The target is an ANTAR domain-containing protein from Actinophytocola, possibly a single domain of it.

Target sequence: MIDHSELVMSVSQRADVDADTARAAISAVTGTFARHMLNEARERLATALPDTARYAATTLGEIESPDGEQVIEEVAEQLDTTPERARRLSQAVLGALDEAEPGLVDLPTGLRQALEPA

Starting nanobody, numbered sequentially along the chain: QVQLQESGGGLVQAGGSLRLSCAASGNIFSIKSTGWYRQAPGKERELVASIFDEYFTHYADSVKGRFTISRDNAKNTVYLQMNSLKPEDTAVYYCAASTKFLALPAPFKPEKYPYWGQGTQVTVSS

In silico complex, binder last:
Amino acid sequence: MIDHSELVMSVSQRADVDADTARAAISAVTGTFARHMLNEARERLATALPDTARYAATTLGEIESPDGEQVIEEVAEQLDTTPERARRLSQAVLGALDEAEPGLVDLPTGLRQALEPA
Amino acid sequence: QVQLQESGGGLVQAGGSLRLSCAASGNIFSIKSTGWYRQAPGKERELVASIFDEYFTHYADSVKGRFTISRDNAKNTVYLQMNSLKPEDTAVYYCAASTKFLALPAPFKPEKYPYWGQGTQVTVSS
């Protein structure tokens, strides 16, 4: 299981946001990512996350071919923020998780590429 | 489609304690954030505390160190433990819930919460 405090600090540093914003971003982004993952990958992600973020990642949702902009808009809606800020926060969460446990965030290739910087 | 029910209010002397409960029913999985608000006579409703996971809690400055918000997911209930109560804590306390993770801009305004309970009266005598 990933250390919650270290994850929050990493996201906060990567996105240049306070700890409360980082916590909200972790929950919204991991929950959104989980809805676009195959069941086995979703379960691995949920098991590695802190308890409350695990709940968000275990909530069932649609498994469809994702549009990266739709994923960013979904995060923006859940965080009540702009798409631009949601993209930055999504990238920070993805980067923090990739560093903490490479291979953990097993997103469809198209979605991962859409979320990465150009 | 989400119903919230507060309980635990009452009359207590200054220095005393009360624990408020907010039980949720209906489409409970849509709830991302829960907060406690209070409204004293002649005043606007103000945030007391909010929670969306065990690591994110927020408190108004006036209650920090005295009040604790917590959540029991098995019972779909959010609690507000109120210690060292003061006469100025006298108000109707409301439970509110949102489908959003409320930590980003203007995060605790009442209009960000679509679901509200009926309120429970807390009276602190001197």

All the structures and binding outcomes described here came from computation, and none was measured.

The first step made two swaps in the binder's CDR3, Lys100Ser and Leu104Met. Lys100 had formed a salt bridge with target Asp80, and Leu104 had rested against target Thr21 and Leu79. Computed binding went down sharply, so the starting design remained the reference, the design to build on. The variant could not be placed reliably on the target. Losing the charge pair may have contributed, though the two swaps were not separated.

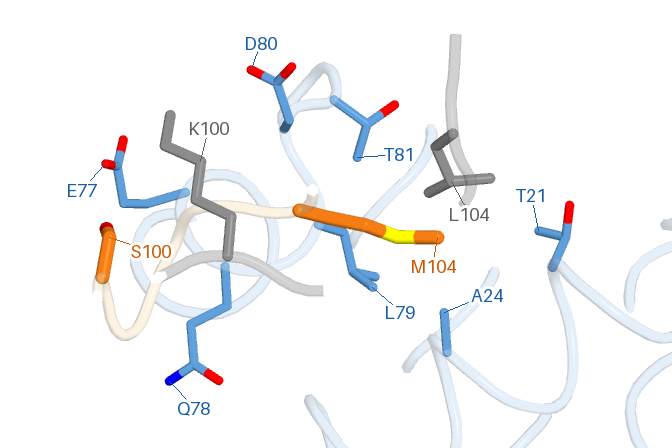
Leu104Met and Lys100Ser are laid onto the reference pose near target Thr21, Leu79 and Asp80, with old side chains gray, new ones orange and target residues blue. Only one of the repeated predictions is pictured each time, with dashes for its possible hydrogen bonds; the discussion ignores those that don't recur across predictions.

The second step combined Phe52Trp, Glu54Asp and Phe56Tyr in CDR2 with Phe101Tyr in CDR3. Phe52 had lain against target Arg23 and Ala24, Glu54 near the like-charged target Asp51, and Phe56 against target Asp20. Phe101 had contacted target Ser27, Ala28 and Gln78, sharing a backbone hydrogen bond with the last. The variant was predicted to bind better and became the reference.

In a shifted pose, Trp52 kept the same partners, Tyr101 added target Ala24, and Tyr56 met target His4, Arg23 and Thr52, hydrogen bonding to the Thr52 backbone. Binder His58 and Ala103 reached target Asp20, while Lys100 exchanged its salt bridge for a hydrogen bond to the backbone of target Glu77. Larger aromatics may have covered the helix better, and the shorter Asp54 may have eased repulsion, but no single swap could be credited.

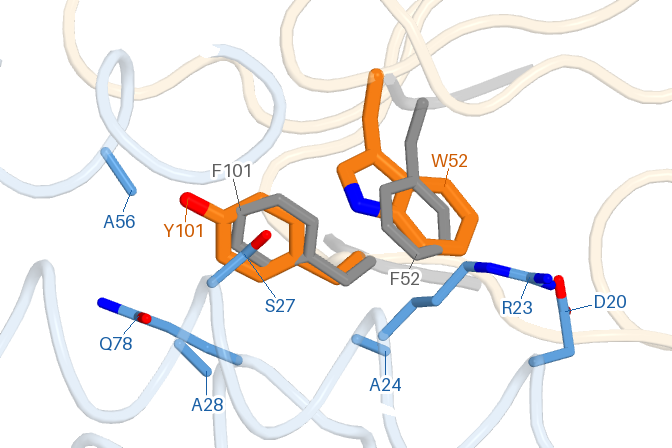
Phe101Tyr and Phe52Trp are shown with target Arg23, Ala24, Ser27, Ala28 and Gln78.

Next came Phe29Tyr in CDR1 and Leu104Ile. Phe29 had leaned on target Thr59 and Leu60, while Leu104 had touched target Asp20 and hydrogen bonded to it through its own backbone. The pair was predicted to weaken binding and was dropped. Both new residues only grazed those partners, and binder His58 lost its hydrogen bond to Asp20, although the Lys100 salt bridge returned. Isoleucine branches close to the backbone, which may have disturbed the loop's approach to Asp20.

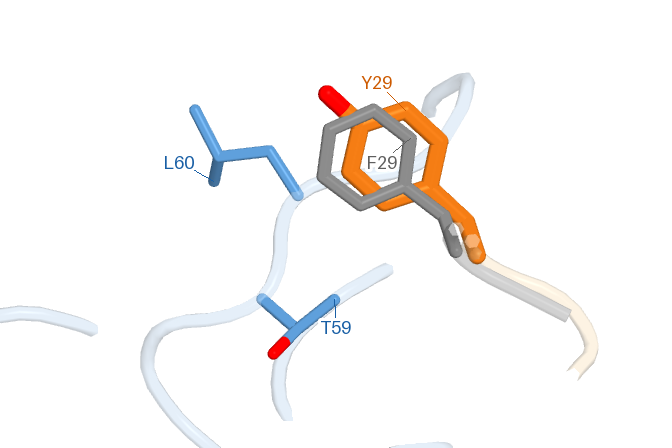
Phe29Tyr is shown beside target Thr59 and Leu60.

Tyr101Asp and Lys112Arg both altered CDR3. Tyr101 had sat against target Ala24, Ser27, Ala28 and Gln78, and Lys112 had made a salt bridge with target Asp80. Predicted binding was greatly reduced, and the reference stood. No dependable pose emerged. Since arginine keeps the positive charge, the likelier cause was replacing a broad ring with a small acid on a partly nonpolar surface.

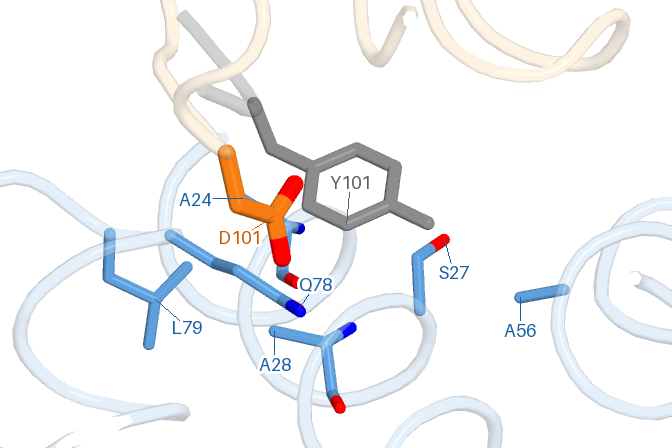
Tyr101Asp is overlaid on the reference pose among target Ala24, Ser27, Ala28 and Gln78.

The fifth step paired His58Arg in CDR2 with Leu104Arg. Both old residues had touched target Asp20 and hydrogen bonded to it, Leu104 through its backbone. Predicted binding was essentially unchanged, and the swaps were not kept. Arg58 formed a salt bridge with Asp20, Arg104 preserved the backbone bond, and binder Lys100 regained its bridge to target Asp80. The new charge pairs may only have offset the lost packing and the cost of drawing charged groups out of water.

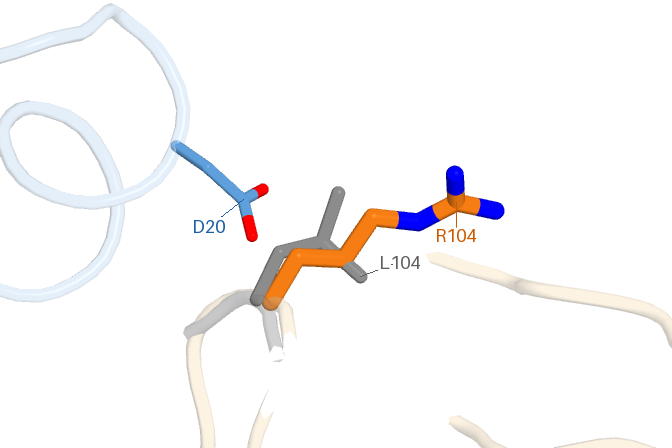
Leu104Arg is shown next to target Asp20.

Tyr101Leu and Leu104Ser then replaced the ring lying between target Ala24, Ala28 and Gln78 and the leucine beside target Asp20. These swaps were expected to hurt badly and were discarded. The variant had no trustworthy pose. Leucine is hydrophobic but lacks a flat face, so hydrophobicity alone may not satisfy position 101, although Ser104 could share the blame.

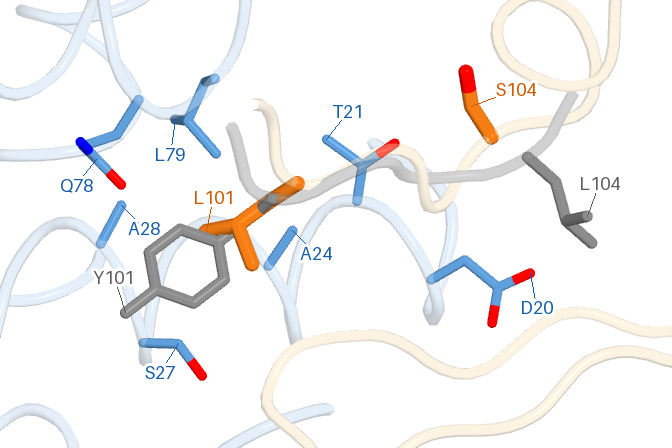
Tyr101Leu and Leu104Ser appear with target Asp20, Ala24, Ala28 and Gln78.

The seventh step brought Asp53Lys and Tyr55Gln into CDR2, and Thr99Lys and Tyr101Met into CDR3. Binder Asp53 had hydrogen bonded to target Ser27 and touched target Tyr55, while the binder's own Tyr55 had rested on target Asp51 and Thr52. Thr99 had brushed target Gln78, which Tyr101 also contacted. Computed binding fell steeply, leaving the reference in place. With no reliable pose, the effect of reversing a charge and adding another could not be separated from that of removing two rings.

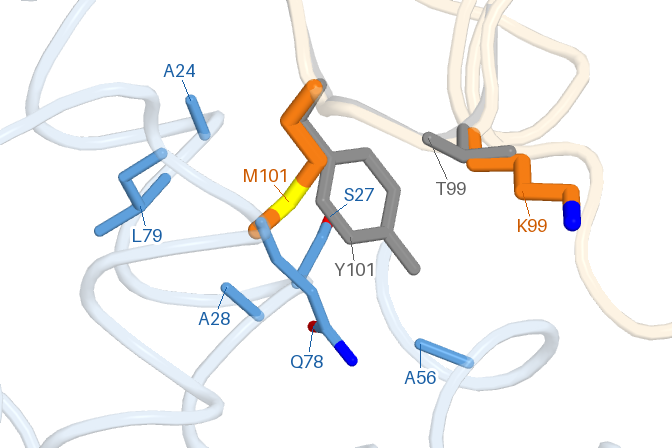
Tyr101Met and Thr99Lys are laid onto the reference pose near target Ser27, Ala28 and Gln78.

Tyr56Phe and Tyr101Phe each removed a hydroxyl. Tyr56 had contacted target His4 and Arg23 and bonded to the Thr52 backbone, and Tyr101 had covered the patch around target Ala24 and Ala28. The variant was predicted to bind far worse and was set aside. It found no convincing placement, which suggests that one or both hydroxyls helped settle this pose. The starting design had docked with phenylalanine at both positions, however, so the contacts did not fully explain the size of the loss.

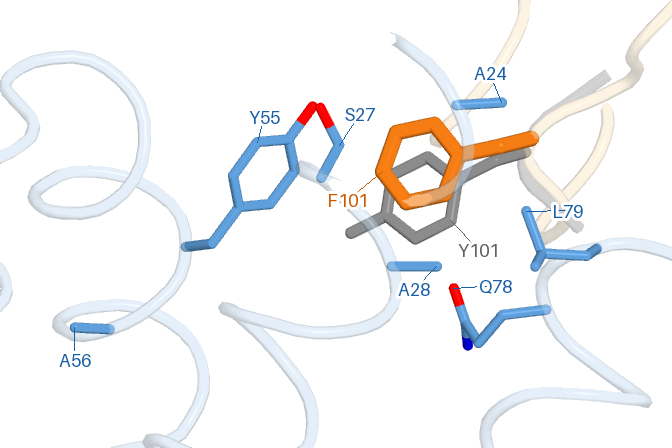
Tyr101Phe is shown among target Ala24, Ser27, Ala28 and Gln78.

The ninth step tried Trp52Ser with Tyr101Trp. Trp52 had lain across target Arg23 and Ala24, and Tyr101 had also reached Ala24. Predicted binding was reduced, and neither swap was retained. The pose shifted, with Ser52 scarcely reaching Arg23. Trp101 kept target Ser27, Ala28 and the backbone bond to Gln78, but neither new residue held Ala24. Uncovering that part of the helix was a plausible cost, while the surviving pose suggested that position 101 could accommodate another large ring.

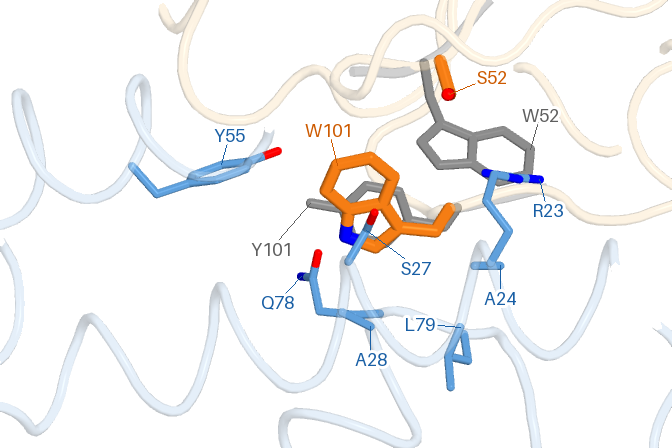
Tyr101Trp and Trp52Ser appear with target Arg23, Ala24, Ser27 and Gln78.

Phe29Leu and Tyr101Val exchanged two aromatics for aliphatic side chains. Phe29 had contacted target Thr59 and Leu60, and Tyr101 had spanned target Ala24, Ser27, Ala28 and Gln78. Computed binding went down by a wide margin, and the reference was retained. No clear pose was found. Valine was probably too short to fill the tyrosine's place, though the CDR1 swap may have added to the loss.

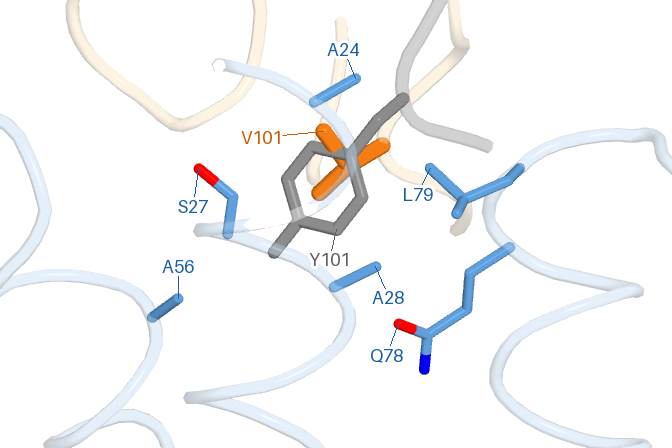
Tyr101Val is overlaid on the reference pose beside target Ala24, Ala28 and Gln78.

Two amides followed, Asp53Asn and Tyr101Gln. Both old residues had met target Ser27, Asp53 through a hydrogen bond and Tyr101 as part of its wider contact. The pair was predicted to weaken binding greatly and was not carried forward. The binder's position became uncertain. Glutamine can hydrogen bond as tyrosine does, but it probably could not replace the ring's rigid surface, and the lost charge at position 53 may also have mattered.

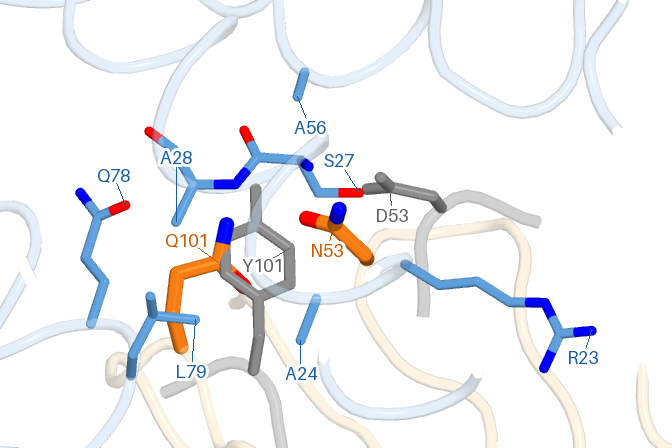
Tyr101Gln and Asp53Asn are laid onto the reference pose near target Arg23, Ser27 and Gln78.

The twelfth step made Asp54Gly and His58Tyr in CDR2. Asp54 had only skimmed target Tyr55, whereas His58 had pressed against target Asp20 and hydrogen bonded to it. Predicted binding dropped heavily, so the reference stayed. There was no reliable pose to inspect. Tyrosine may have been too long to reproduce the histidine's bond, and glycine may have loosened the loop.

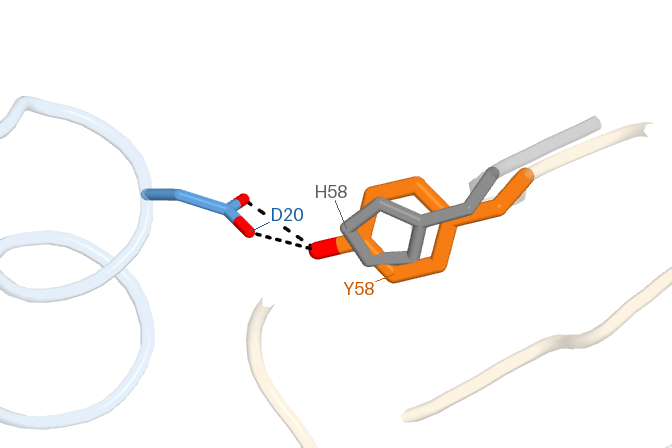
His58Tyr is shown beside target Asp20.

Thr34Met in CDR1 was then combined with Ala103Pro in CDR3. Thr34 had made no lasting contact with the target, and Ala103 had touched target Asp20. Computed binding went up, and this variant became the reference. Pro103 lay against target Asp20, Thr21 and Ala24, while binder Leu104 stopped packing against Asp20 but kept its backbone bond. Proline may have both added surface and stiffened the loop. Met34 still had no steady contact, though an effect within the nanobody could not be excluded.

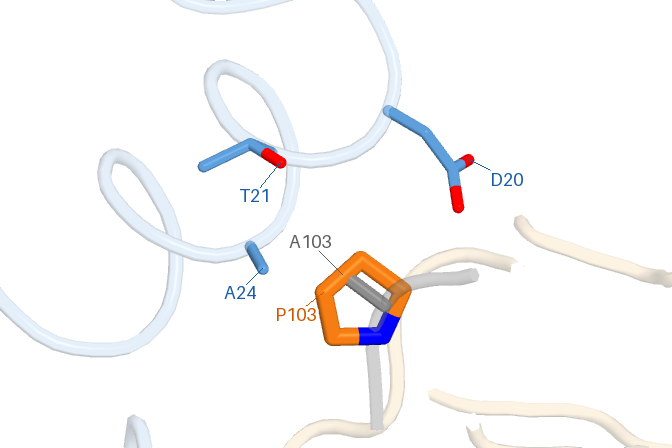
Ala103Pro is shown with target Asp20, Thr21 and Ala24.

Tyr56Thr and Leu104Gly made two side chains smaller. Tyr56 had contacted target His4, Arg23 and Thr52, with hydrogen bonds to His4 and the Thr52 backbone. Leu104 had held target Asp20 only through its backbone. Together the swaps were predicted to strengthen binding, and both entered the reference.

Thr56 only brushed target Asp20 and Arg23, Gly104 kept the backbone bond, and the hydrogen bond to target Ser27 passed from binder Asp53 to Asp54. These contacts did not readily explain the gain. Glycine may have let CDR3 turn with less strain, and the ring at position 56 was evidently dispensable in this setting.

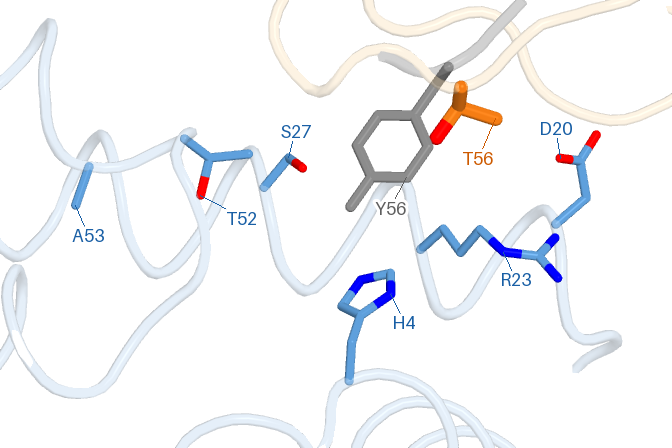
Tyr56Thr appears with target His4, Asp20, Arg23 and Thr52.

The fifteenth step joined Asp54Gly to Tyr101Arg. Asp54 now held the hydrogen bond to target Ser27, and Tyr101 lay on target Ala24, Ser27, Ala28 and Leu79 while bonding to the Gln78 backbone. The result was predicted to bind much worse and was rejected. It could not be docked with any certainty. Glycine has no side chain to offer Ser27, and a flexible, charged arginine probably suited the alanine and leucine surface poorly.

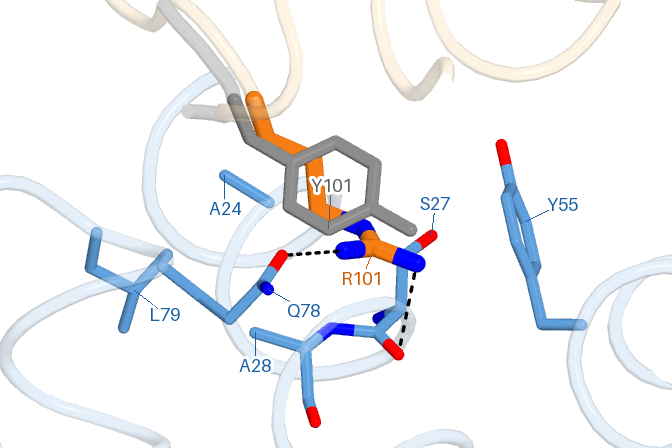
Tyr101Arg is shown among target Ala24, Ser27, Ala28 and Leu79.

Phe29Val, Lys32Ser, Trp52Ala and Lys100Asp spanned all three loops. In CDR1, Phe29 had rested on target Tyr55 and Lys32 on target Gln78. Trp52 had covered target Asp20, Arg23 and Ala24, and Lys100 had formed salt bridges with target Glu77 and Asp80. This set was expected to hurt severely, and none of it was kept. No credible pose remained. An acid facing two target acids was probably repelled, and the other swaps all removed contact surface.

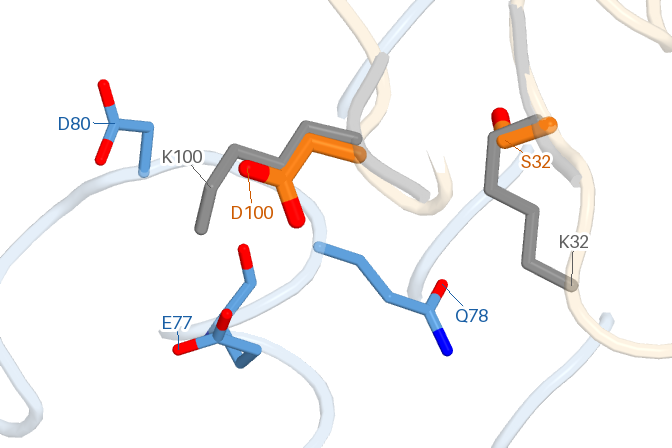
Lys100Asp and Lys32Ser are overlaid on the reference pose near target Glu77, Gln78 and Asp80.

Another step combined His58Arg, Tyr101Phe, Pro103Ser and Gly104Ile. His58, Pro103 and Gly104 had all gathered around target Asp20, with Tyr101 farther along the same target helix. Predicted binding was strongly reduced, and the reference held. The pose was again unresolved. Arg58 had been tolerated earlier alongside Arg104, so suspicion fell more on the reshaped CDR3 and its missing hydroxyl, without singling out one swap.

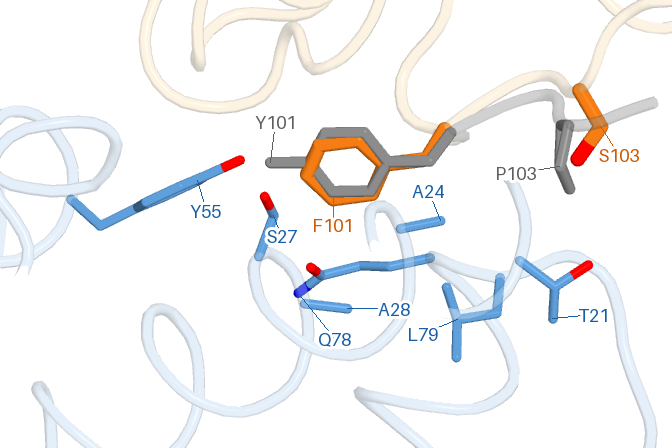
Tyr101Phe and Pro103Ser appear with target Thr21, Ala24, Ala28 and Gln78.

Thr56Phe and His58Asn returned to CDR2. Thr56 had lightly touched target Asp20 and Arg23, and His58 had both contacted Asp20 and hydrogen bonded to it. Computed binding went down, and the swaps were left out. Phe56 settled against target His4, Arg23 and Thr52, but Asn58 made no stable contact. Binder Gly104 also lost its bond to Asp20, and Tyr101 lost target Ala24. The added ring apparently could not make up for a looser hold on that helix.

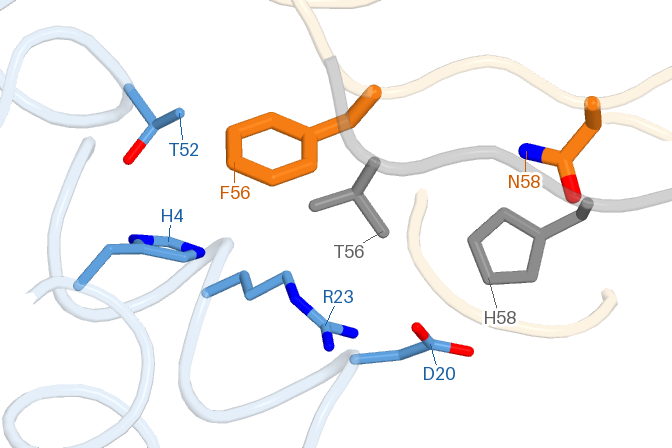
Thr56Phe and His58Asn are shown with target His4, Asp20, Arg23 and Thr52.

The best design overall was the reference from the fourteenth step, which was predicted to bind far better than the start and had a confidently modelled interface. Relative to the start, it carried Thr34Met, Phe52Trp, Glu54Asp, Phe56Thr, Phe101Tyr, Ala103Pro and Leu104Gly.

Final nanobody: QVQLQESGGGLVQAGGSLRLSCAASGNIFSIKSMGWYRQAPGKERELVASIWDDYTTHYADSVKGRFTISRDNAKNTVYLQMNSLKPEDTAVYYCAASTKYLPGPAPFKPEKYPYWGQGTQVTVSS

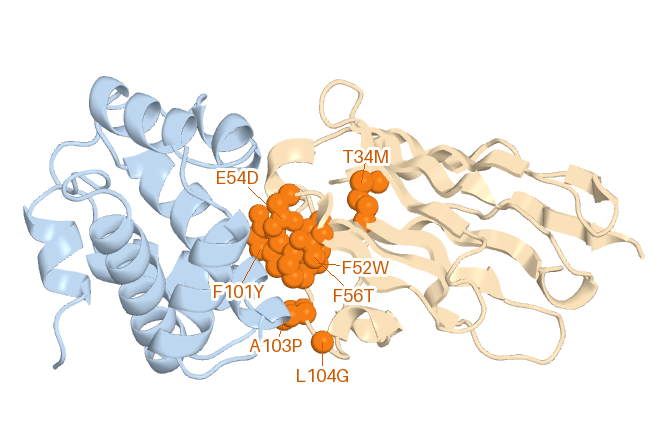
The whole final complex is shown with the target pale blue, the binder pale orange and the side chains that differ from the start as orange spheres.

The predictions favored a binder that covered the target helix from Asp20 to Ala28 with large aromatics: tryptophan at binder position 52 and tyrosine at 101, the latter also pairing its backbone with target Gln78. Around target Asp20 they favored a hydrogen-bonding His58, a compact Pro103, and a Gly104 that bonded through its backbone. Lysines at binder positions 100 and 112 suited the acidic patch of target Glu77 and Asp80. In support, binder Asp54 bonded to target Ser27, binder Phe29 and framework Asn73 rested on target Tyr55, and binder Lys32 met target Gln78, while a small threonine sufficed at position 56.

The predictions disfavored every variant that replaced binder Tyr101, and among those only the one with tryptophan kept a clear pose. They also went against variants with a small residue at 52, glycine at 54, tyrosine or asparagine at 58, isoleucine at 104, or no positive charge at 100, and arginines beside target Asp20 brought no net gain. Because every step changed several residues, these preferences are inferences from combinations of swaps.